Side-chain swaps in a minibinder against a Bacillota HD/PDEase domain-containing protein

The target was an HD/PDEase domain-containing protein from Bacillota.

Target sequence: MDDKVDLIIKNNIFKYNLRKIEDLEKNRKYCKHDMQHFLDVARIMYIISLENDFNIPKYIIYTTALLHDIGRGEQYENGTAHNIASVQIAKEILHQCEYGDKQIDEILEAIGNHRNDTESFEGLSNLLYKCDKLSRDCVHCEASEGCKWPLGKRNFKINY

Starting binder sequence: GDDDDDDVPWTEEEYKDAKDAQPTYFQYLFVKNFGMSPEEADKKTEKTNENFFGRMEALAKEKGMTLKQAHKEMRKYYKEHPEELLQ

Modelled complex:
Amino acid sequence: MDDKVDLIIKNNIFKYNLRKIEDLEKNRKYCKHDMQHFLDVARIMYIISLENDFNIPKYIIYTTALLHDIGRGEQYENGTAHNIASVQIAKEILHQCEYGDKQIDEILEAIGNHRNDTESFEGLSNLLYKCDKLSRDCVHCEASEGCKWPLGKRNFKINY
Amino acid sequence: GDDDDDDVPWTEEEYKDAKDAQPTYFQYLFVKNFGMSPEEADKKTEKTNENFFGRMEALAKEKGMTLKQAHKEMRKYYKEHPEELLQ
Repeated sequence: MDDKVDLIIKNNIFKYNLRKIEDLEKNRKYCKHDMQHFLDVARIMYIISLENDFNIPKYIIYTTALLHDIGRGEQYENGTAHNIASVQIAKEILHQCEYGDKQIDEILEAIGNHRNDTESFEGLSNLLYKCDKLSRDCVHCEASEGCKWPLGKRNFKINY
Repeated sequence: GDDDDDDVPWTEEEYKDAKDAQPTYFQYLFVKNFGMSPEEADKKTEKTNENFFGRMEALAKEKGMTLKQAHKEMRKYYKEHPEELLQ
């Protein structure tokens, strides 16, 4: 697990795009897309996967979470939909980190479709989408008045 | 699917995603390129975003293009004329 995930976080394309997001979001008042967010999503995904015996390898969960919004900087600068930009950037990172073709396909499918709102946590895409939402602390949020999330989807309790 | 994403219309979710993301870029430009304080940039960004997307919808209707196409054209225009975002 650590070798593959370590390759992701040290990868120059990953670091470049993470830095771009940080720069563009420096003064963003809404939820940011930074390394801590990606790790929170990964940890919640892994907890839920263990609780439900989904049998998804830990490094696949962490890789998916780390890459799922890596295209946000591209979205801000060029207007490309963030899931499309993330798939394009993640594909190159995954090839450079020597992931297998089937693993790449599975991760990219989850990233490209993590906007789907279903009742089930099962499946990498559903797990990613739901845990991305669960990762945010809305109790201490100072931007609640401008927030576009429906109240019922906001996290006013600690769920994980 | 079709390889030409510009001809495929945005879904409601894709339009919302674009509209929700655009203010982060406007705020960045206002602070970095126009020297606004973060507070000034926040105030300007909300109106700028509503005006931008209103003009985008009008452009799409006038020219018979998709919202995605109009979005790309307007972003290209304001990249060349960023001062017009202040109006």

All structures and binding outcomes described here were predicted by computer, and none was measured at the bench.

Round 1. The first swap was p.Gln27Ser, in the binder's first helix. Gln27 lay against the target's loop residue Asn27 and hydrogen-bonded to its backbone. The variant ranked far lower than the starting binder, which stayed on as the working design. No reliable binding arrangement emerged with serine. It can form hydrogen bonds too, but was probably too short to reach the loop.

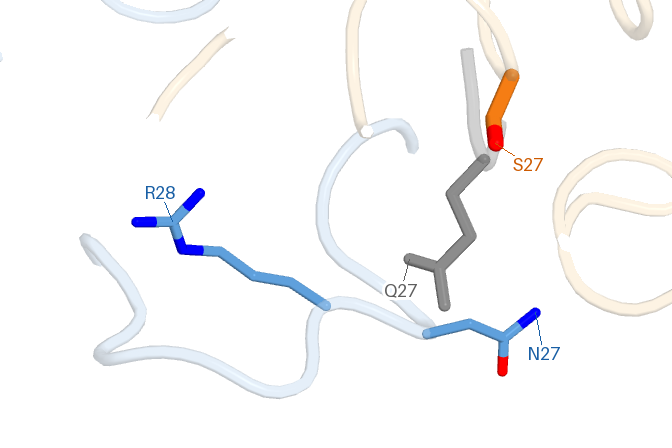
The p.Gln27Ser swap near target Asn27 and Arg28, with the old side chain gray, the new one orange and target residues blue. Here and below, any dashes link polar atoms that lie close in one sampled model; the discussion ignores those that don't recur across predictions.

Round 2. The swap p.Glu14Tyr replaced a first-helix glutamate that only grazed the target's Arg115. It was predicted to be very harmful and was dropped. The variant could not be placed on the target with any certainty. Losing a negative charge near an arginine may have mattered, but so faint a contact did not explain so large a fall.

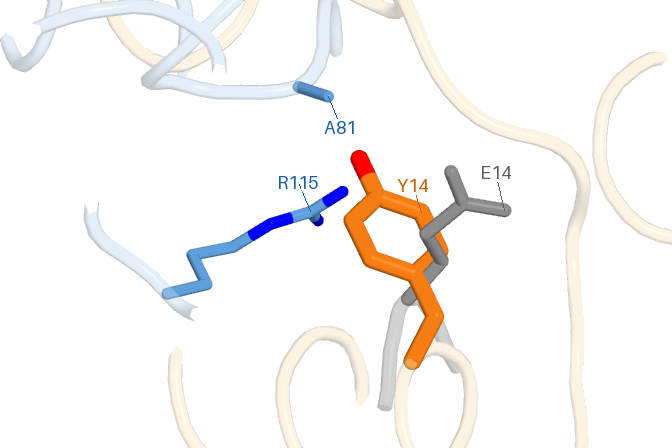
The p.Glu14Tyr variant laid onto the earlier pose, with target Ala81 and Arg115.

Round 3. Tyr28, also in the binder's first helix, rested on the target's Asp23 and Leu24 and made a hydrogen bond to Asp23. With p.Tyr28Leu, the design ranked much lower, so tyrosine stayed. The leucine variant had no dependable binding pose. Leucine is hydrophobic but lacks both the broad ring and the hydroxyl, and this partly greasy, partly charged patch may have needed either or both.

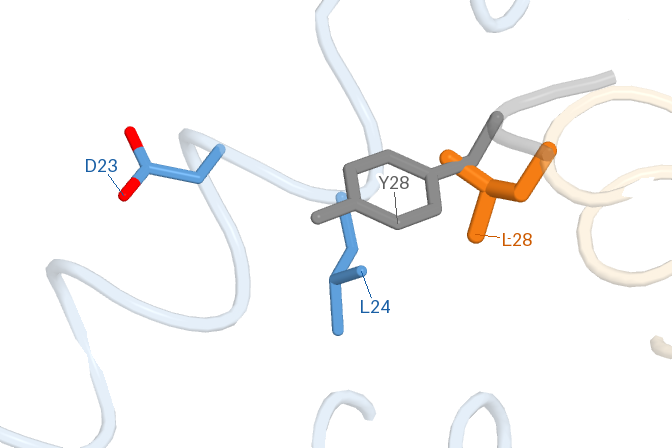
The p.Tyr28Leu swap beside target Asp23 and Leu24.

Round 4. Next came p.Lys19Arg, at a first-helix position with no lasting contact to the target. This variant ranked higher and became the working design. Arginine made no lasting contact either, so the interface offered no explanation. It kept the positive charge and tends to favor helices a little more than lysine does, which might have steadied the binder.

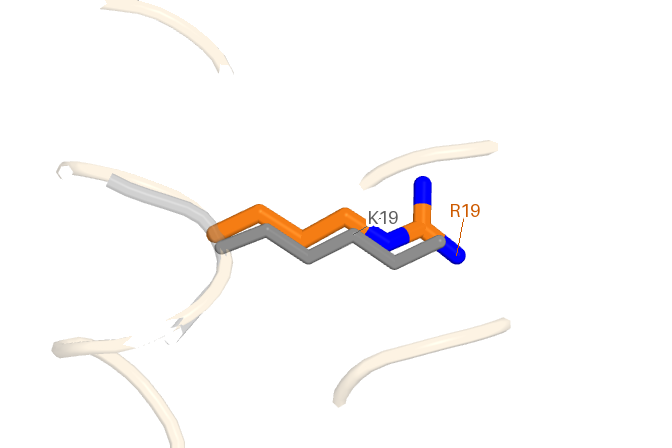
The p.Lys19Arg swap, with no target residue close enough to be drawn.

Round 5. With p.Gln27Arg, a long, charged side chain replaced the glutamine that bonded to the backbone of target Asn27. The prediction was strongly harmful, and the swap was not kept. Arginine still leaned on Asn27 and also reached the target's Lys29, but the backbone hydrogen bond was gone. That loss, along with a positive charge brought to a loop bearing Arg28 and Lys29, probably outweighed the added contact.

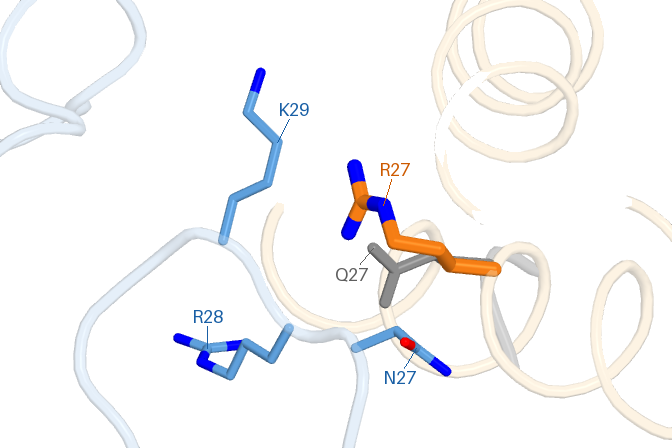
The p.Gln27Arg swap with target Asn27, Arg28 and Lys29.

Round 6. In the binder's acidic N-terminal loop, p.Asp3Phe changed a residue that just brushed the target's Ile84. It was predicted to be harmless but brought no gain, and the working design stayed as it was. Phenylalanine only skimmed the target's Gln88. The ring apparently found no pocket in which to bury itself.

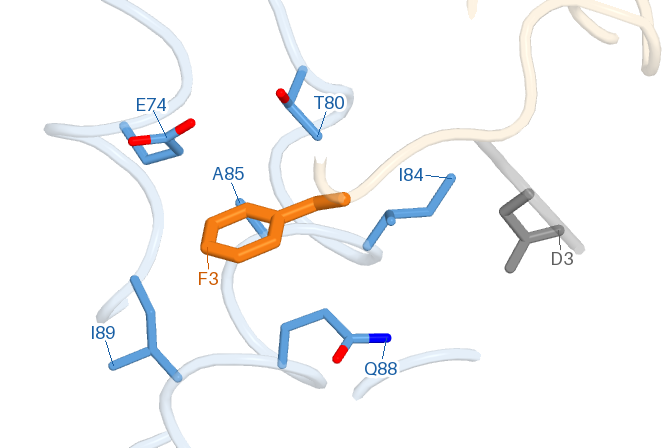
The p.Asp3Phe swap, with the old binder laid onto the new pose, near target Ile84, Ala85 and Gln88.

Round 7. The swap p.Tyr25Arg removed a first-helix ring that sat against the target's Tyr76 and Glu77. The design ranked far lower, and Tyr25 was retained. With arginine, the model settled on no trustworthy complex. Although a positive charge might seem a good partner for Glu77, the site more likely depended on a flat aromatic surface next to Tyr76.

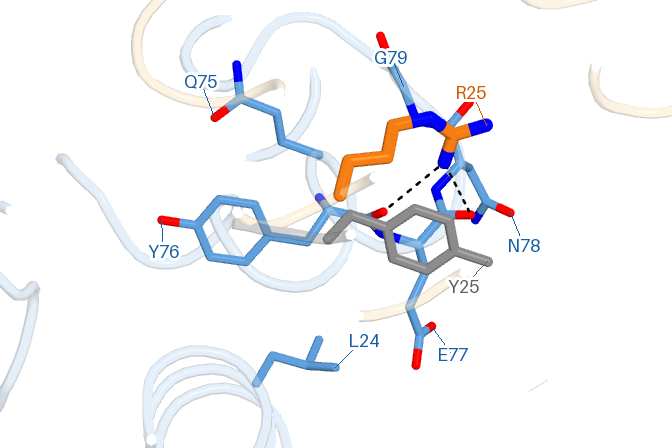
The p.Tyr25Arg swap among target residues including Leu24, Tyr76 and Glu77.

Round 8. The swap p.Gln27Ser was tried again, now in the binder carrying Arg19, and once more removed the glutamine that held target Asn27. It ranked well below the working design and was discarded. As before, the binding pose was uncertain. Whatever Arg19 contributed, it did not appear to make up for the shortened side chain.

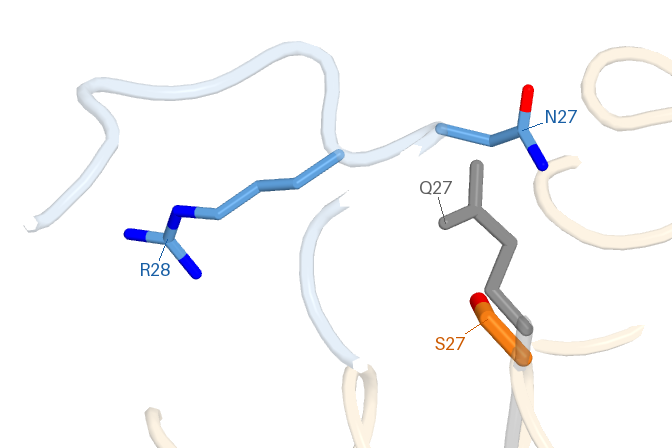
The p.Gln27Ser variant laid onto the earlier pose, with target Asn27 and Arg28.

Round 9. At the same binder position, p.Gln27Thr put a branched hydroxyl side chain in place of the amide bonded to the target's Asn27 backbone. This was predicted to be very harmful, so glutamine remained. No convincing pose was found. Threonine is short like serine and is also a mediocre helix former. Together with the arginine result, this suggested that the site needed glutamine's combination of reach and a neutral hydrogen-bonding tip.

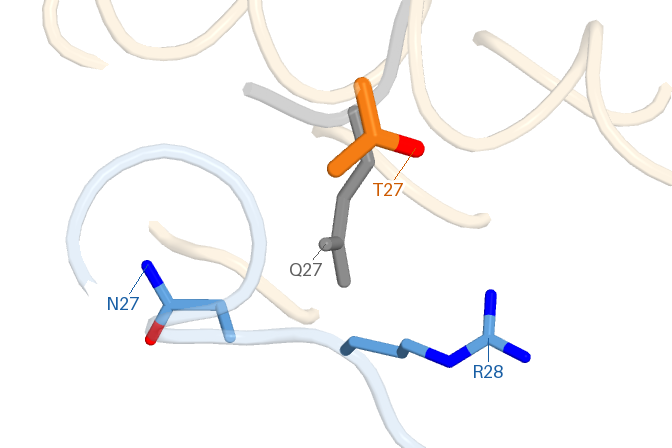
The p.Gln27Thr variant laid onto the earlier pose, beside target Asn27 and Arg28.

Round 10. Lys16, in the binder's first helix, had only a glancing contact with the target's Lys148. The swap p.Lys16Met was predicted to be helpful and joined Arg19 in the working design. Methionine settled against Lys148. One helical turn away, the binder's Glu13 gained a salt bridge to target Lys133 and both hydrogen-bonded to and rested on target Tyr129. Replacing a like charge with a flexible, nonpolar chain plausibly let this end of the helix sit more snugly.

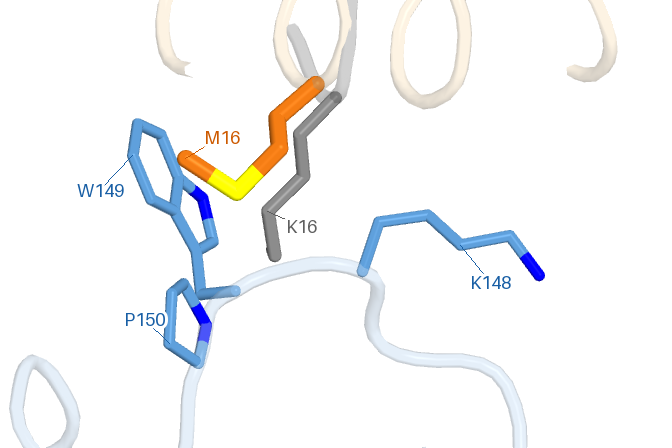
The p.Lys16Met swap, with the old binder laid onto the new pose, by target Lys148, Trp149 and Pro150.

Round 11. Back in the N-terminal loop, p.Asp4Glu lengthened an acidic residue that made marginal contact with target Ile84. The variant ranked about level with the working design and was not adopted. Glutamate had no persistent contact with the target. The charge was unchanged, and there had probably been little interaction to lose.

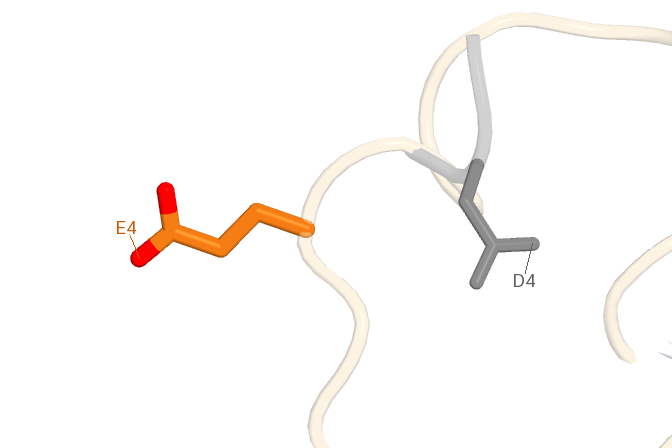
The p.Asp4Glu swap, with the old binder laid onto the new pose and no target residue near enough to be drawn.

Round 12. The binder's Arg19 by now lay close to the like charge of target Lys148, and p.Arg19Trp exchanged it for a large, neutral ring system. The result ranked much lower, so Arg19 stayed. Tryptophan did touch the target's Tyr30, Gly146, Cys147 and Lys148. However, binder Thr24 no longer pressed against target Arg28, and binder Tyr25 lost touch with target Leu24. The bulky ring may have nudged the helix out of its preferred seat, costing more than the new contacts returned.

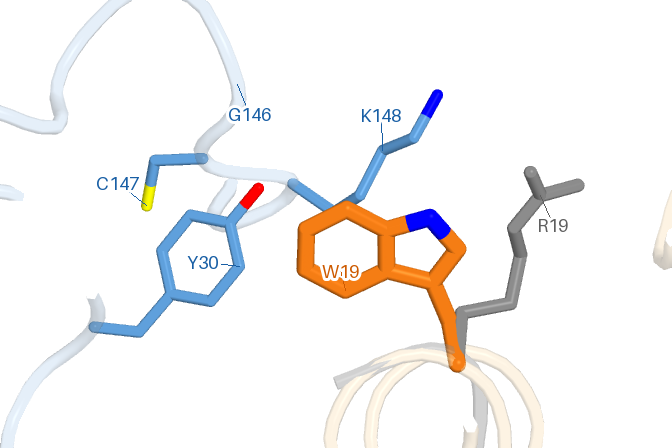
The p.Arg19Trp swap against target Tyr30, Gly146, Cys147 and Lys148.

Round 13. In the binder's third helix, Lys79 made a hydrogen bond to the target's Asn78. The swap p.Lys79Tyr was predicted to do considerable harm and was left out. Tyrosine held no stable contact with the target. Its rigid ring probably could not bring a donor to where the flexible lysine had reached, and the swap also removed a positive charge near target Glu77.

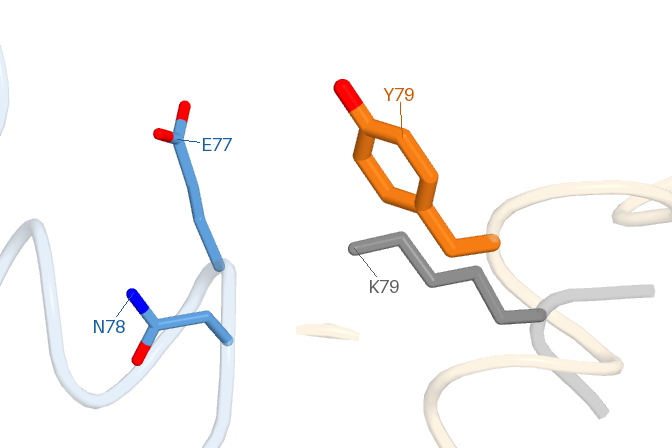
The p.Lys79Tyr swap near target Glu77 and Asn78.

Round 14. The swap p.Pro23Ala changed a proline within the binder's first helix that had no regular contact with the target. The variant ranked higher and was carried forward with Met16 and Arg19. Alanine made no regular contact either, and binder Thr24 stopped pressing on target Arg28, though their hydrogen bond remained. The likely benefit was internal. Proline lacks the backbone NH that a helix uses for hydrogen bonding, whereas alanine is an excellent helix former, and this helix carried most of the interface.

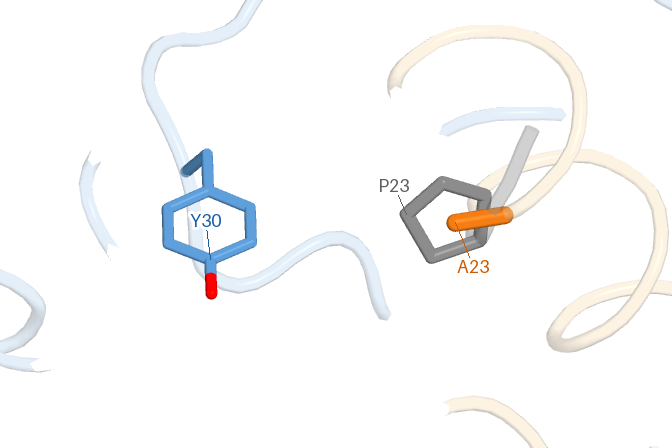
The p.Pro23Ala swap with target Tyr30.

Round 15. Asp5, in the binder's N-terminal loop, made only a fleeting contact with target Ile84. After p.Asp5Tyr the ranking was essentially unchanged, and aspartate was kept. Tyrosine lay against the target's Ala81 and Ile84. The added contact may have been offset by the cost of pinning down a presumably flexible tail.

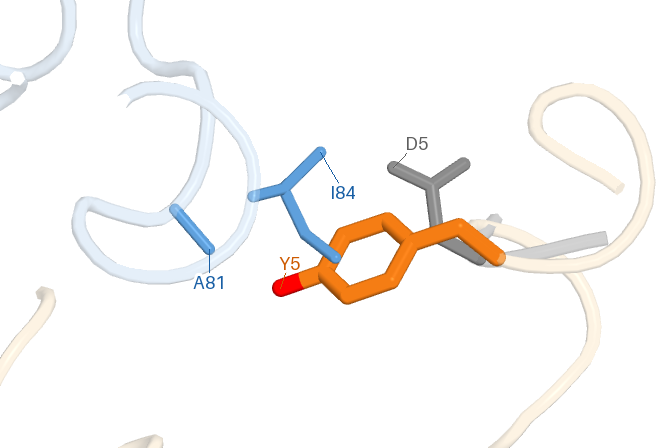
The p.Asp5Tyr swap beside target Ala81 and Ile84.

Round 16. With p.Tyr25Trp, a larger aromatic replaced the binder tyrosine that sat among the target's Leu24, Tyr76 and Glu77. This was predicted to be harmless, though no improvement, so the working design kept tyrosine. Tryptophan touched the same target residues. Set beside the arginine variant, this suggested that an aromatic face mattered here, while the hydroxyl and exact ring size mattered little.

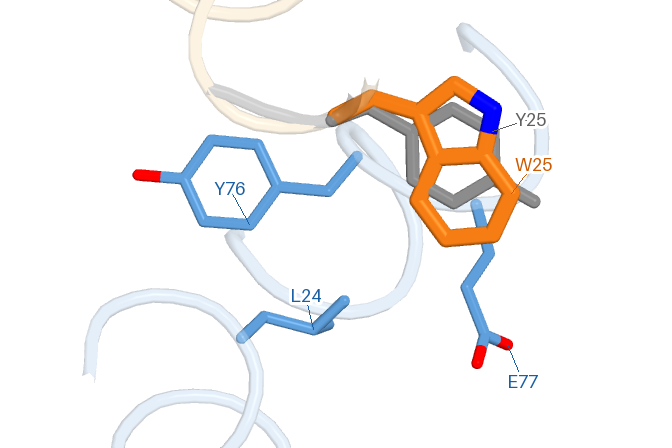
The p.Tyr25Trp swap with target Leu24, Tyr76 and Glu77.

Round 17. The binder's Thr24, in the first helix, hydrogen-bonded to target Arg28 and rested on target Tyr76. The p.Thr24Asn variant ranked about the same and was not taken up. Asparagine preserved both interactions and added a hydrogen bond to the backbone of target Leu24. Either small polar residue seemed to serve, perhaps because the extra bond was offset by asparagine's modest helix propensity.

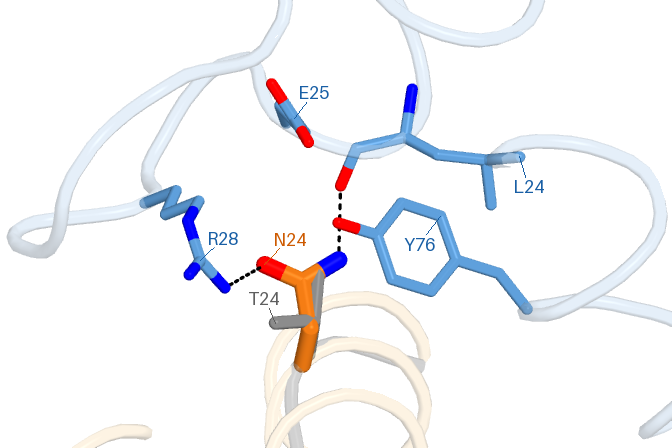
The p.Thr24Asn swap among target Leu24, Glu25, Arg28 and Tyr76.

The best design overall was the one from round 14, carrying p.Lys16Met + p.Lys19Arg + p.Pro23Ala. It ranked far higher than the starting binder, and its interface was predicted with confidence.

Final binder sequence: GDDDDDDVPWTEEEYMDARDAQATYFQYLFVKNFGMSPEEADKKTEKTNENFFGRMEALAKEKGMTLKQAHKEMRKYYKEHPEELLQ

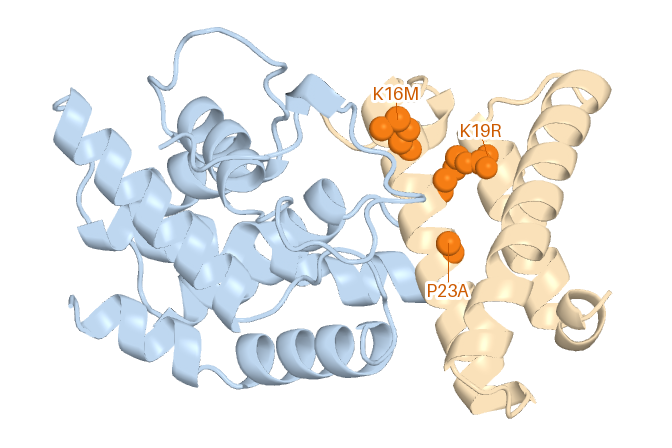
The whole final complex, with the target pale blue, the binder pale orange and the side chains that differ from the start as orange spheres.

For this target, the predictions favored a well-formed first helix in the binder, presenting a few specific side chains. Position 25 needed an aromatic, tyrosine or tryptophan, against target Leu24, Tyr76 and Glu77. Position 27 favored glutamine for the backbone of target Asn27, and position 28 favored tyrosine over leucine beside target Asp23 and Leu24. Position 24 accepted threonine or asparagine, each bonding to target Arg28. Methionine at 16 suited target Lys148, while arginine at 19 and alanine at 23 seemed to help indirectly. In the third helix, lysine at 79 was preferred to tyrosine near target Asn78.

Other contacts in the final model were never tested by a swap. The binder's acidic residues met the target's basic ones: Glu13 with Lys133, Asp17 with Arg72, and Asp20 with Arg28. Binder Asp17 also hydrogen-bonded to target Gln75 and His82. Binder Ala21 fitted against target Gln75 and Tyr76, binder Pro38 touched target Asn27, and binder Arg75 bonded to the backbone of target Tyr76 and Glu77.

The predictions argued against short or positively charged replacements at binder position 27, the loss of the ring at 25 or 28, bulky aromatics at 14, 19 or 79, and proline at 23. Swaps in the acidic tail made little difference, and extra contacts alone were no guarantee of better predicted binding.